Scientist: The target is guanine nucleotide exchange factor MSS4: MEQDLVSADGKNSRAVLCQRCGCRVLSVGVATLAKRELLLPSMRKKSSLSESSSPDCELLAEHWLVHDMFTFENVGFTKDVGSIKYLVCADCEVGPIGWHSLEEKSNFYVALERVRHE

The starting nanobody, numbered sequentially along its chain, is: EVQLVESGGGLVQPGGSLTLSCAASGSLASLDILAWYRQAPGKKRELVAGIIDPRDINYMDSVKGRFTISRDNAKNSVYLQMNSLRAEDTAVYYCAAARERRIGADYWGQGTLVTVSS

Co-folded model of the target and the binder:
Amino acid sequence: MEQDLVSADGKNSRAVLCQRCGCRVLSVGVATLAKRELLLPSMRKKSSLSESSSPDCELLAEHWLVHDMFTFENVGFTKDVGSIKYLVCADCEVGPIGWHSLEEKSNFYVALERVRHE
Amino acid sequence: EVQLVESGGGLVQPGGSLTLSCAASGSLASLDILAWYRQAPGKKRELVAGIIDPRDINYMDSVKGRFTISRDNAKNSVYLQMNSLRAEDTAVYYCAAARERRIGADYWGQGTLVTVSS
């Protein structure tokens, strides 16, 4: 059976959920697929993301793009790390699941590899 | 629990200015997300301006350079300074706030009407 994550109108065809706790991050049909390489730290607790440590990073190429932060259903933000805010699951506080640049204030990205789709 | 009450709306001529205020009944300092939305008759509610923290401020394109969002935690208030008003700015304006995006945890005001008419 073929899974299709993107509908004909370019939006997410399935809800986006936290891999760890299953809380919903995005409802069906609210985000667009963006193909963009973004460097995200390896998954860890939110508090560790805010420190000036040298975390391992992963280059992730596919993201759900959202332009209104109130579109998210369960998302928290880290403190600024340089010009970047990372997104985390609001409930379990593990991330980053997403990426936001203070230089691109209308763009919020959630990495497909860091979330679950139902 | 936080309650939000908007004020400062009214009738103003094109090119005029208004300052909208949003008074919070609970601590605003604990809220990371502050926004103004507006809804014109027969239209969907749209984001006008938002703050994720003091440095991450975003505006819709049509209001950039004319509107300024700010917060004053000591006065427990959010403001929207609106300059160079146009007929298209006529709408009910809503204040919104949240600690993080979480279903059922957003706070919304009841709205204040702004009418721009000669």

The structures and binding effects we discuss are all predictions, not measurements.

The first trial changes binder N to K at position 58 in CDR2 and D to L at 106 in CDR3. N58 rests on target K105, and D106 on target F70. How does the pair change predicted affinity?

Colleague: It probably lowers it greatly, and no reliable binding mode emerges. A lysine beside target K105 could be repelled, but the two effects can't be separated.

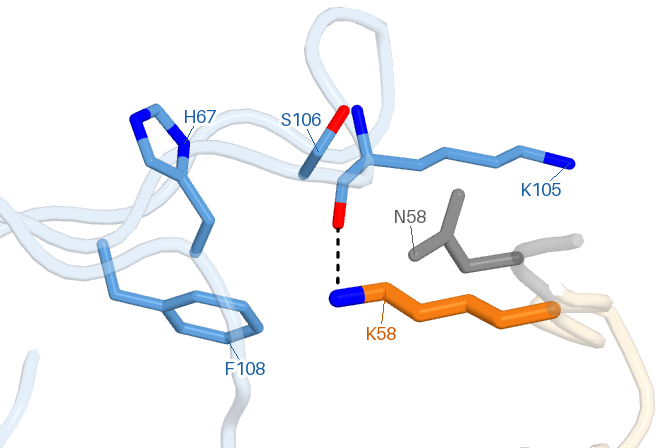
Binder N to K at 58 near target K105 and S106, with the old side chain gray, the new one orange and target residues blue. These views use one predicted model apiece and draw its polar contacts as dashes; the text follows the consensus of the predictions, so the two can differ.

Scientist: Binder D56 in CDR2 touches target K85 and L102 and hydrogen-bonds to H100. Does D to Y at position 56 cost any predicted binding?

Colleague: Yes, a great deal, and the binder's placement becomes uncertain. A small, acidic hydrogen-bonding group may suit this lysine and histidine neighborhood better than a ring.

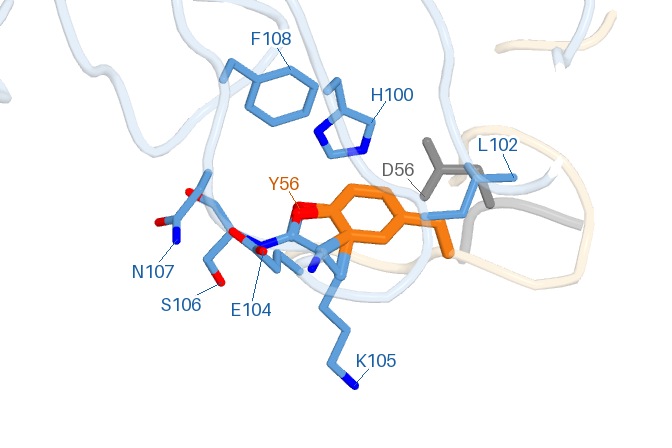
Binder D to Y at 56, near target H100, L102 and K105.

Scientist: Binder I52 in CDR2 lies against target F77, K85 and F108. In CDR3, R102 hydrogen-bonds to target A90's backbone and salt-bridges to D91. Do I to F at 52 and R to E at 102 reduce the modelled hold?

Colleague: Yes, sharply, with no dependable complex. Reversing the charge beside target D91 is a plausible cause, though the phenylalanine may contribute.

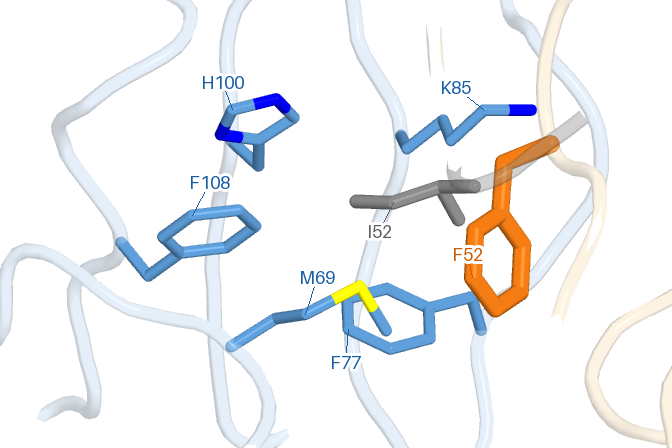
Binder I to F at 52, near target F77, K85 and F108.

Scientist: Binder I33 in CDR1 touches target M69 and F70. Could I to V at 33, with R to W at 102, cost some grip?

Colleague: Yes, the predicted grip loosens greatly, leaving no clear docking. Valine offers less hydrophobic surface and tryptophan cannot make the salt bridge, so either might matter.

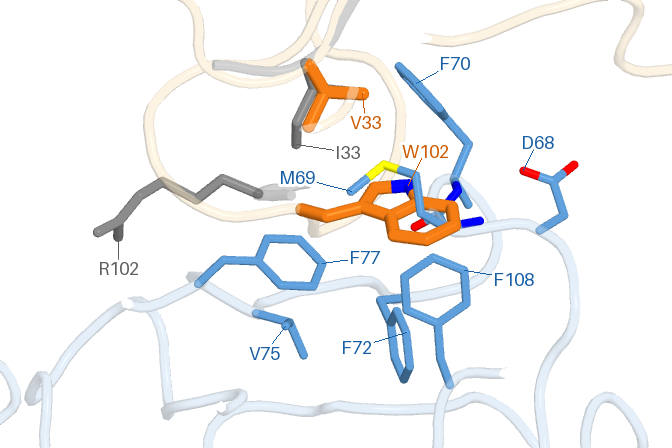
Binder R to W at 102 and I to V at 33, laid onto the earlier design's pose, with target M69, F70 and F77.

Scientist: Binder I103 in CDR3 touches target E73 and shares a backbone hydrogen bond with it. Is a variant with I to R at 103 and D to W at 56 a weaker or stronger partner?

Colleague: Much weaker, the prediction suggests. Without a trustworthy structure, contacts can't tell us which substitution is responsible.

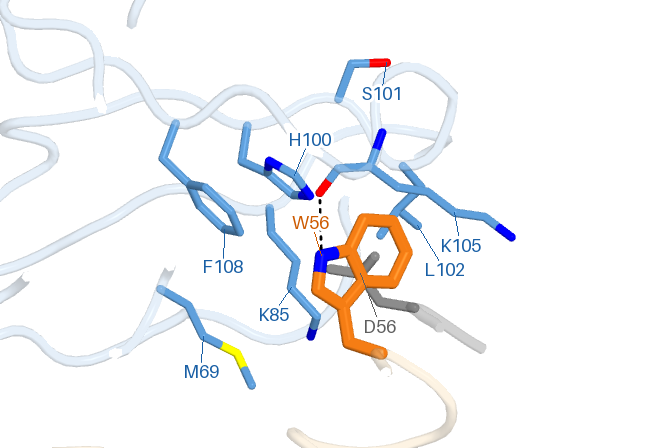
Binder D to W at 56, near target K85, H100 and F108.

Scientist: Does D to W at 56 alone, replacing the hydrogen-bond partner of target H100, give better affinity than the baseline?

Colleague: No, far poorer predicted affinity, again with no settled placement. Tyrosine and tryptophan each fail alone, suggesting that this position needs aspartate's polar interactions, its small size, or both.

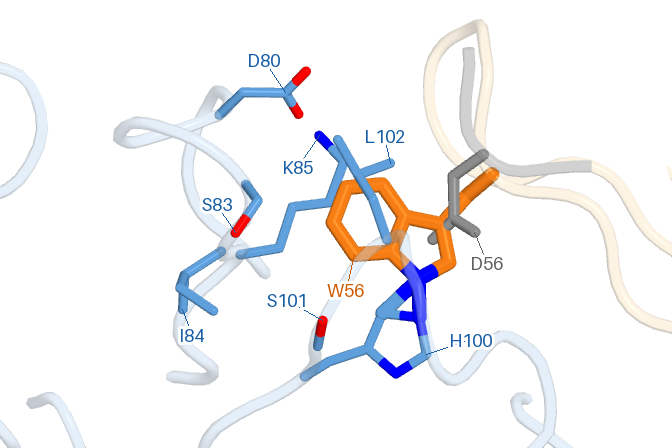
Binder D to W at 56, near target D80, K85 and H100.

Scientist: Binder A96, at the base of CDR3, sits against target F70. How does A to W at 96 change predicted affinity?

Colleague: It probably lowers it steeply, and no convincing complex forms. Target F70 likely fits close against the alanine's methyl group, leaving no room for an indole.

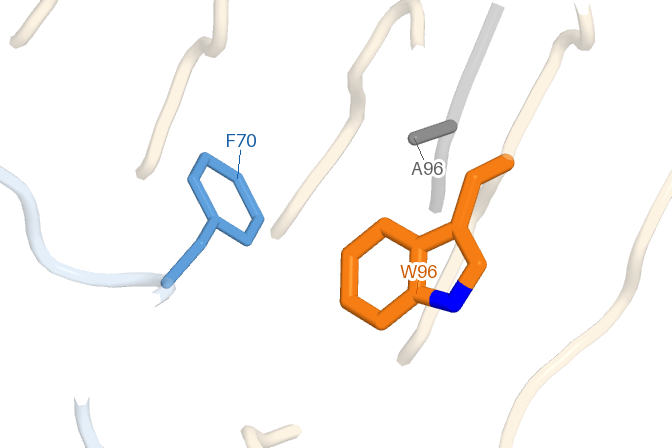
Binder A to W at 96, beside target F70.

Scientist: Back in CDR2, I52 touches target F77, K85 and F108, and N58 touches target K105. Do I to W at 52 and N to Y at 58 cost us anything?

Colleague: No, predicted binding holds about level, so the start remains the baseline. W52 adds target M69 and H100, while Y58 only grazes target S106. Target K105 loses a hydrogen bond with binder I57's backbone but gains a salt bridge to binder D56. Gains and losses may cancel.

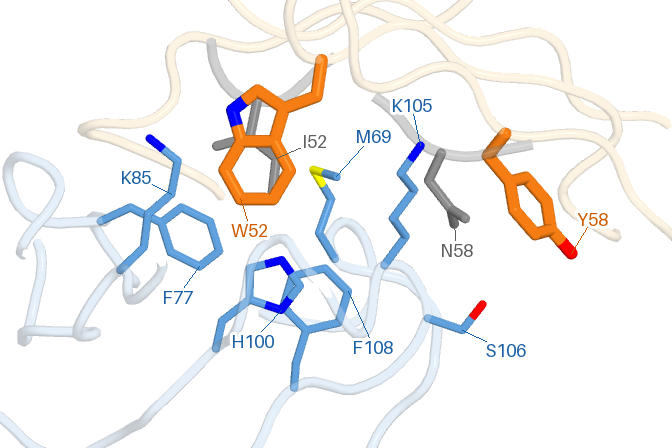
Binder I to W at 52 and N to Y at 58, near target M69, F77, H100 and S106.

Scientist: Binder A35 in CDR1 brushes target F70. R101 in CDR3 touches target M69, F70 and F72, and hydrogen-bonds to the backbones of F70, F72 and V75. Do A to Y at 35 and R to Y at 101 reduce the hold?

Colleague: Yes, the computed hold is reduced, and the docking is uncertain. Crowding near target F70 or losing arginine's hydrogen bonds could explain it.

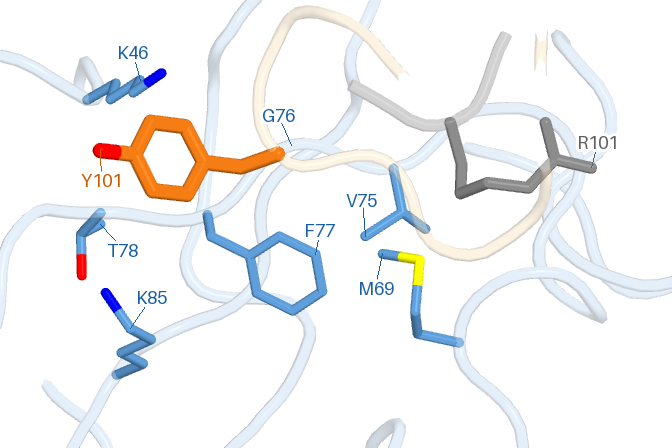
Binder R to Y at 101, laid onto the earlier design's pose, with target M69, V75 and F77.

Scientist: Could I to L at 103, the binder position resting on target E73, cost some grip?

Colleague: No, the predicted grip tightens greatly, and this becomes the baseline. L103 nestles among target M69, F72, F77 and F108, with a backbone hydrogen bond to V75. Leucine's different branching apparently lets the loop settle into this hydrophobic pocket. Other contacts shift too: binder D56 gains a salt bridge to target K85, and framework L47 reaches target D68, while binder W108 leaves target F70.

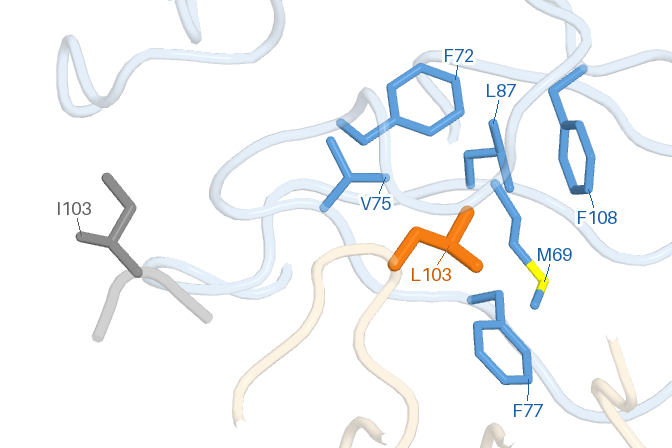
Binder I to L at 103, with the old binder laid onto the new pose, among target M69, F72, F77 and F108.

Scientist: Binder R102 now simply rests on target A90. Is the variant with R to F at 102 a weaker or stronger partner?

Colleague: Much weaker, it appears from the model. F102 only skims target V75, F77 and A90. Binder L103 loses target F108, and binder D56 loses its salt bridge, so the ring may disturb the loop's seating.

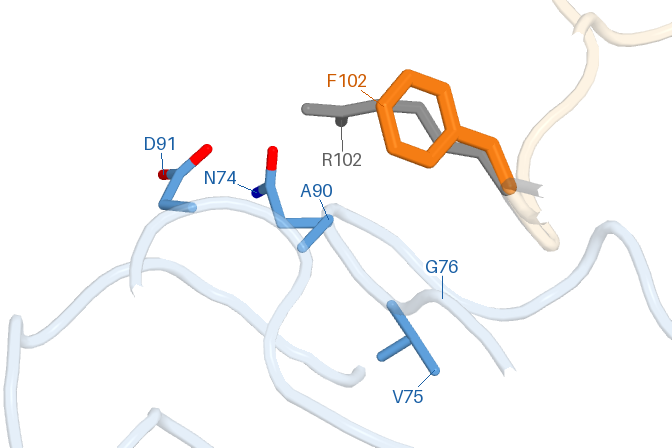
Binder R to F at 102, near target V75, A90 and D91.

Scientist: Binder G104 in CDR3 hardly reaches target M69, F70 and F72. Does G to V at 104 give better affinity than the baseline?

Colleague: Yes, better predicted affinity, and V104 joins L103 in the baseline. Valine lies against target E73, probably adding contact surface while restraining a flexible loop.

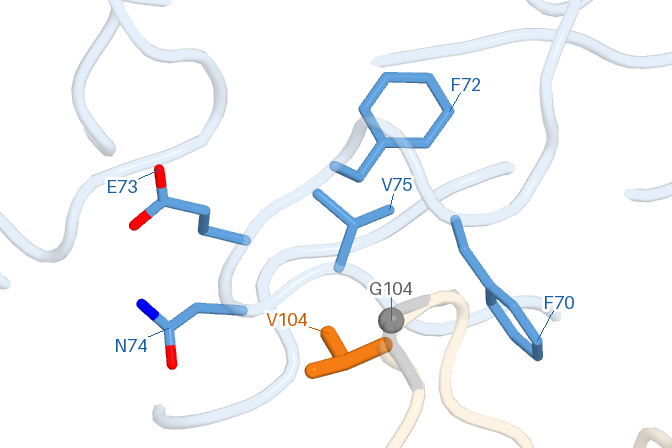
Binder G to V at 104, near target F72, E73 and N74.

Scientist: Its neighbor A105 touches target F70. How does A to L at 105 change predicted affinity?

Colleague: It probably lowers it severely. L105 finds no lasting contact. Although binder L47 and I52 pick up target F70, framework Y37 loses target D68, hydrogen bond included, and binder I33 loses target M69. The larger side chain seems to shift the binder.

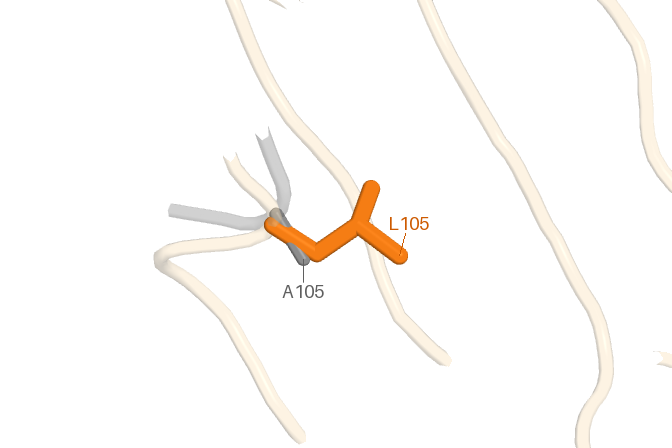
Binder A to L at 105, with the old binder laid onto the new pose and no target residue close enough to draw.

Scientist: Binder R101 now touches target F77 and K79, pairs backbones with F77, and lies near the target's positive K46. Does R to S at 101 cost any binding?

Colleague: No, expected binding holds, and the baseline stays. Serine keeps the contact and backbone hydrogen bond with target F77, suggesting that the long side chain is dispensable.

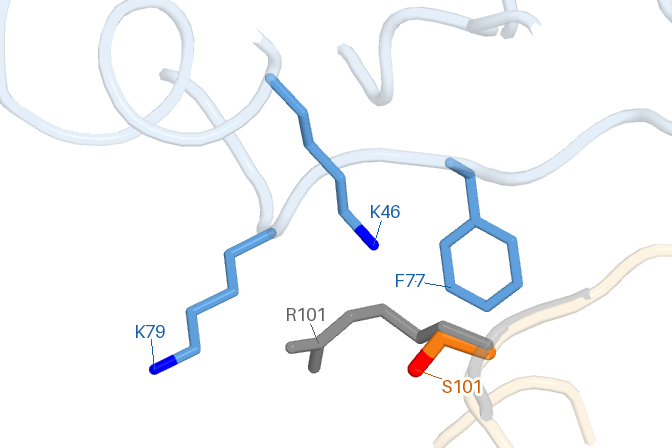
Binder R to S at 101, near target K46, F77 and K79.

Scientist: Binder I57 in CDR2 grazes target K105, and V104 rests on target E73. Do I to F at 57 and V to Y at 104 reduce the hold?

Colleague: No, the modelled hold is about the same, and neither is kept. F57 remains peripheral, Y104 meets target N74, and binder L103 adds target V75 and L87, while binder R55 loses target L102. The added contacts bring no evident net benefit.

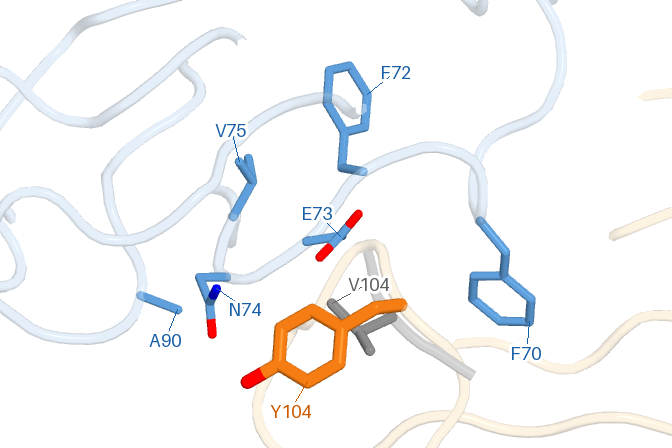
Binder V to Y at 104, near target E73, N74 and V75.

Scientist: Could R to L at 101, against target F77 and K79, cost some grip?

Colleague: Yes, the predicted grip loosens greatly. Leucine keeps both contacts and the backbone bond, so local packing doesn't explain it. Binder D53 and D56 both lose salt bridges to target K85, which may contribute.

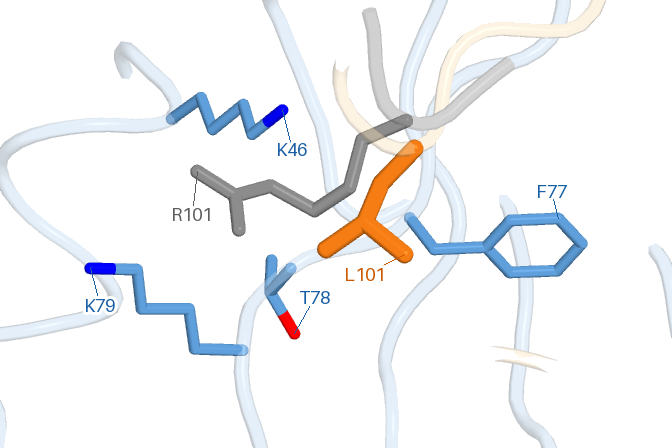
Binder R to L at 101, near target K46, F77 and K79.

Scientist: Binder I33 now touches target M69, F70 and F77. Does I to P at 33, with R to G at 101 beside target F77, give better affinity than the baseline?

Colleague: Yes, better computed affinity, and both are kept. P33 retains those contacts and G101 retains the backbone bond. Binder A35 settles onto target F70, though binder D53 loses its salt bridge. Proline may stiffen CDR1, and glycine removes a positive charge near target K46. Serine and leucine remove that charge without benefit, however, and neither substitution can be credited alone.

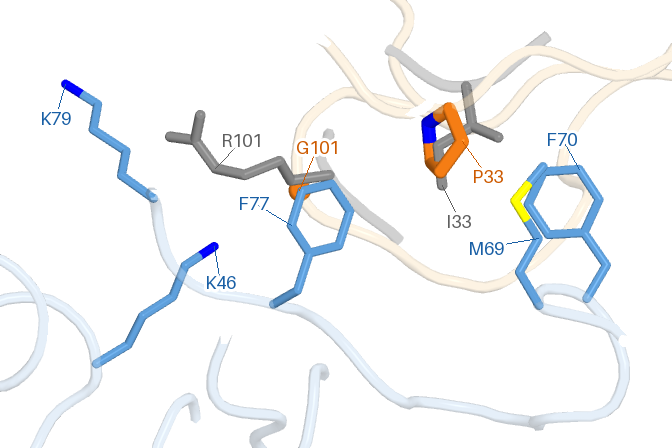
Binder R to G at 101 and I to P at 33, near target K46, M69, F70 and F77.

Scientist: Which design ranks best overall?

Colleague: That one, predicted to bind far better than the start. It carries I to P at 33, R to G at 101, I to L at 103 and G to V at 104, and its modelled interface is confident.

Its sequence is: EVQLVESGGGLVQPGGSLTLSCAASGSLASLDPLAWYRQAPGKKRELVAGIIDPRDINYMDSVKGRFTISRDNAKNSVYLQMNSLRAEDTAVYYCAAAREGRLVADYWGQGTLVTVSS

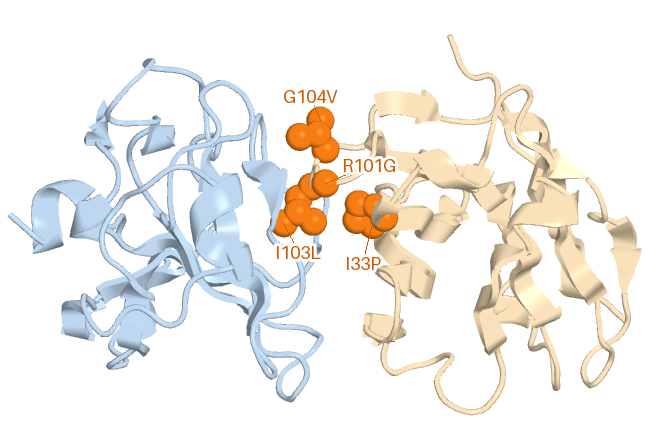
The whole final complex, with the target pale blue, the binder pale orange and side chains that differ from the start as orange spheres.

Scientist: What does this target want from a binder?

Colleague: The predictions favor a close fit over the target's hydrophobic patch of M69, F70, F72, F77 and F108. Binder leucine 103 fills the pocket, supported by a hydrophobic residue at 52 and proline at 33. Binder alanines 35, 96, 98 and 105 surround target F70, and valine 104 covers target E73.

Polar contacts frame that core. The binder's backbone at 101 and 103 pairs with target F77 and V75, and glycine or serine suffices at 101. Binder Y37 hydrogen-bonds to target D68, and binder D56 to target H100.

On the binder, the predictions disfavor large aromatics at 56, bulk at 96 or 105, leucine at 101, and trading arginine 102 for phenylalanine.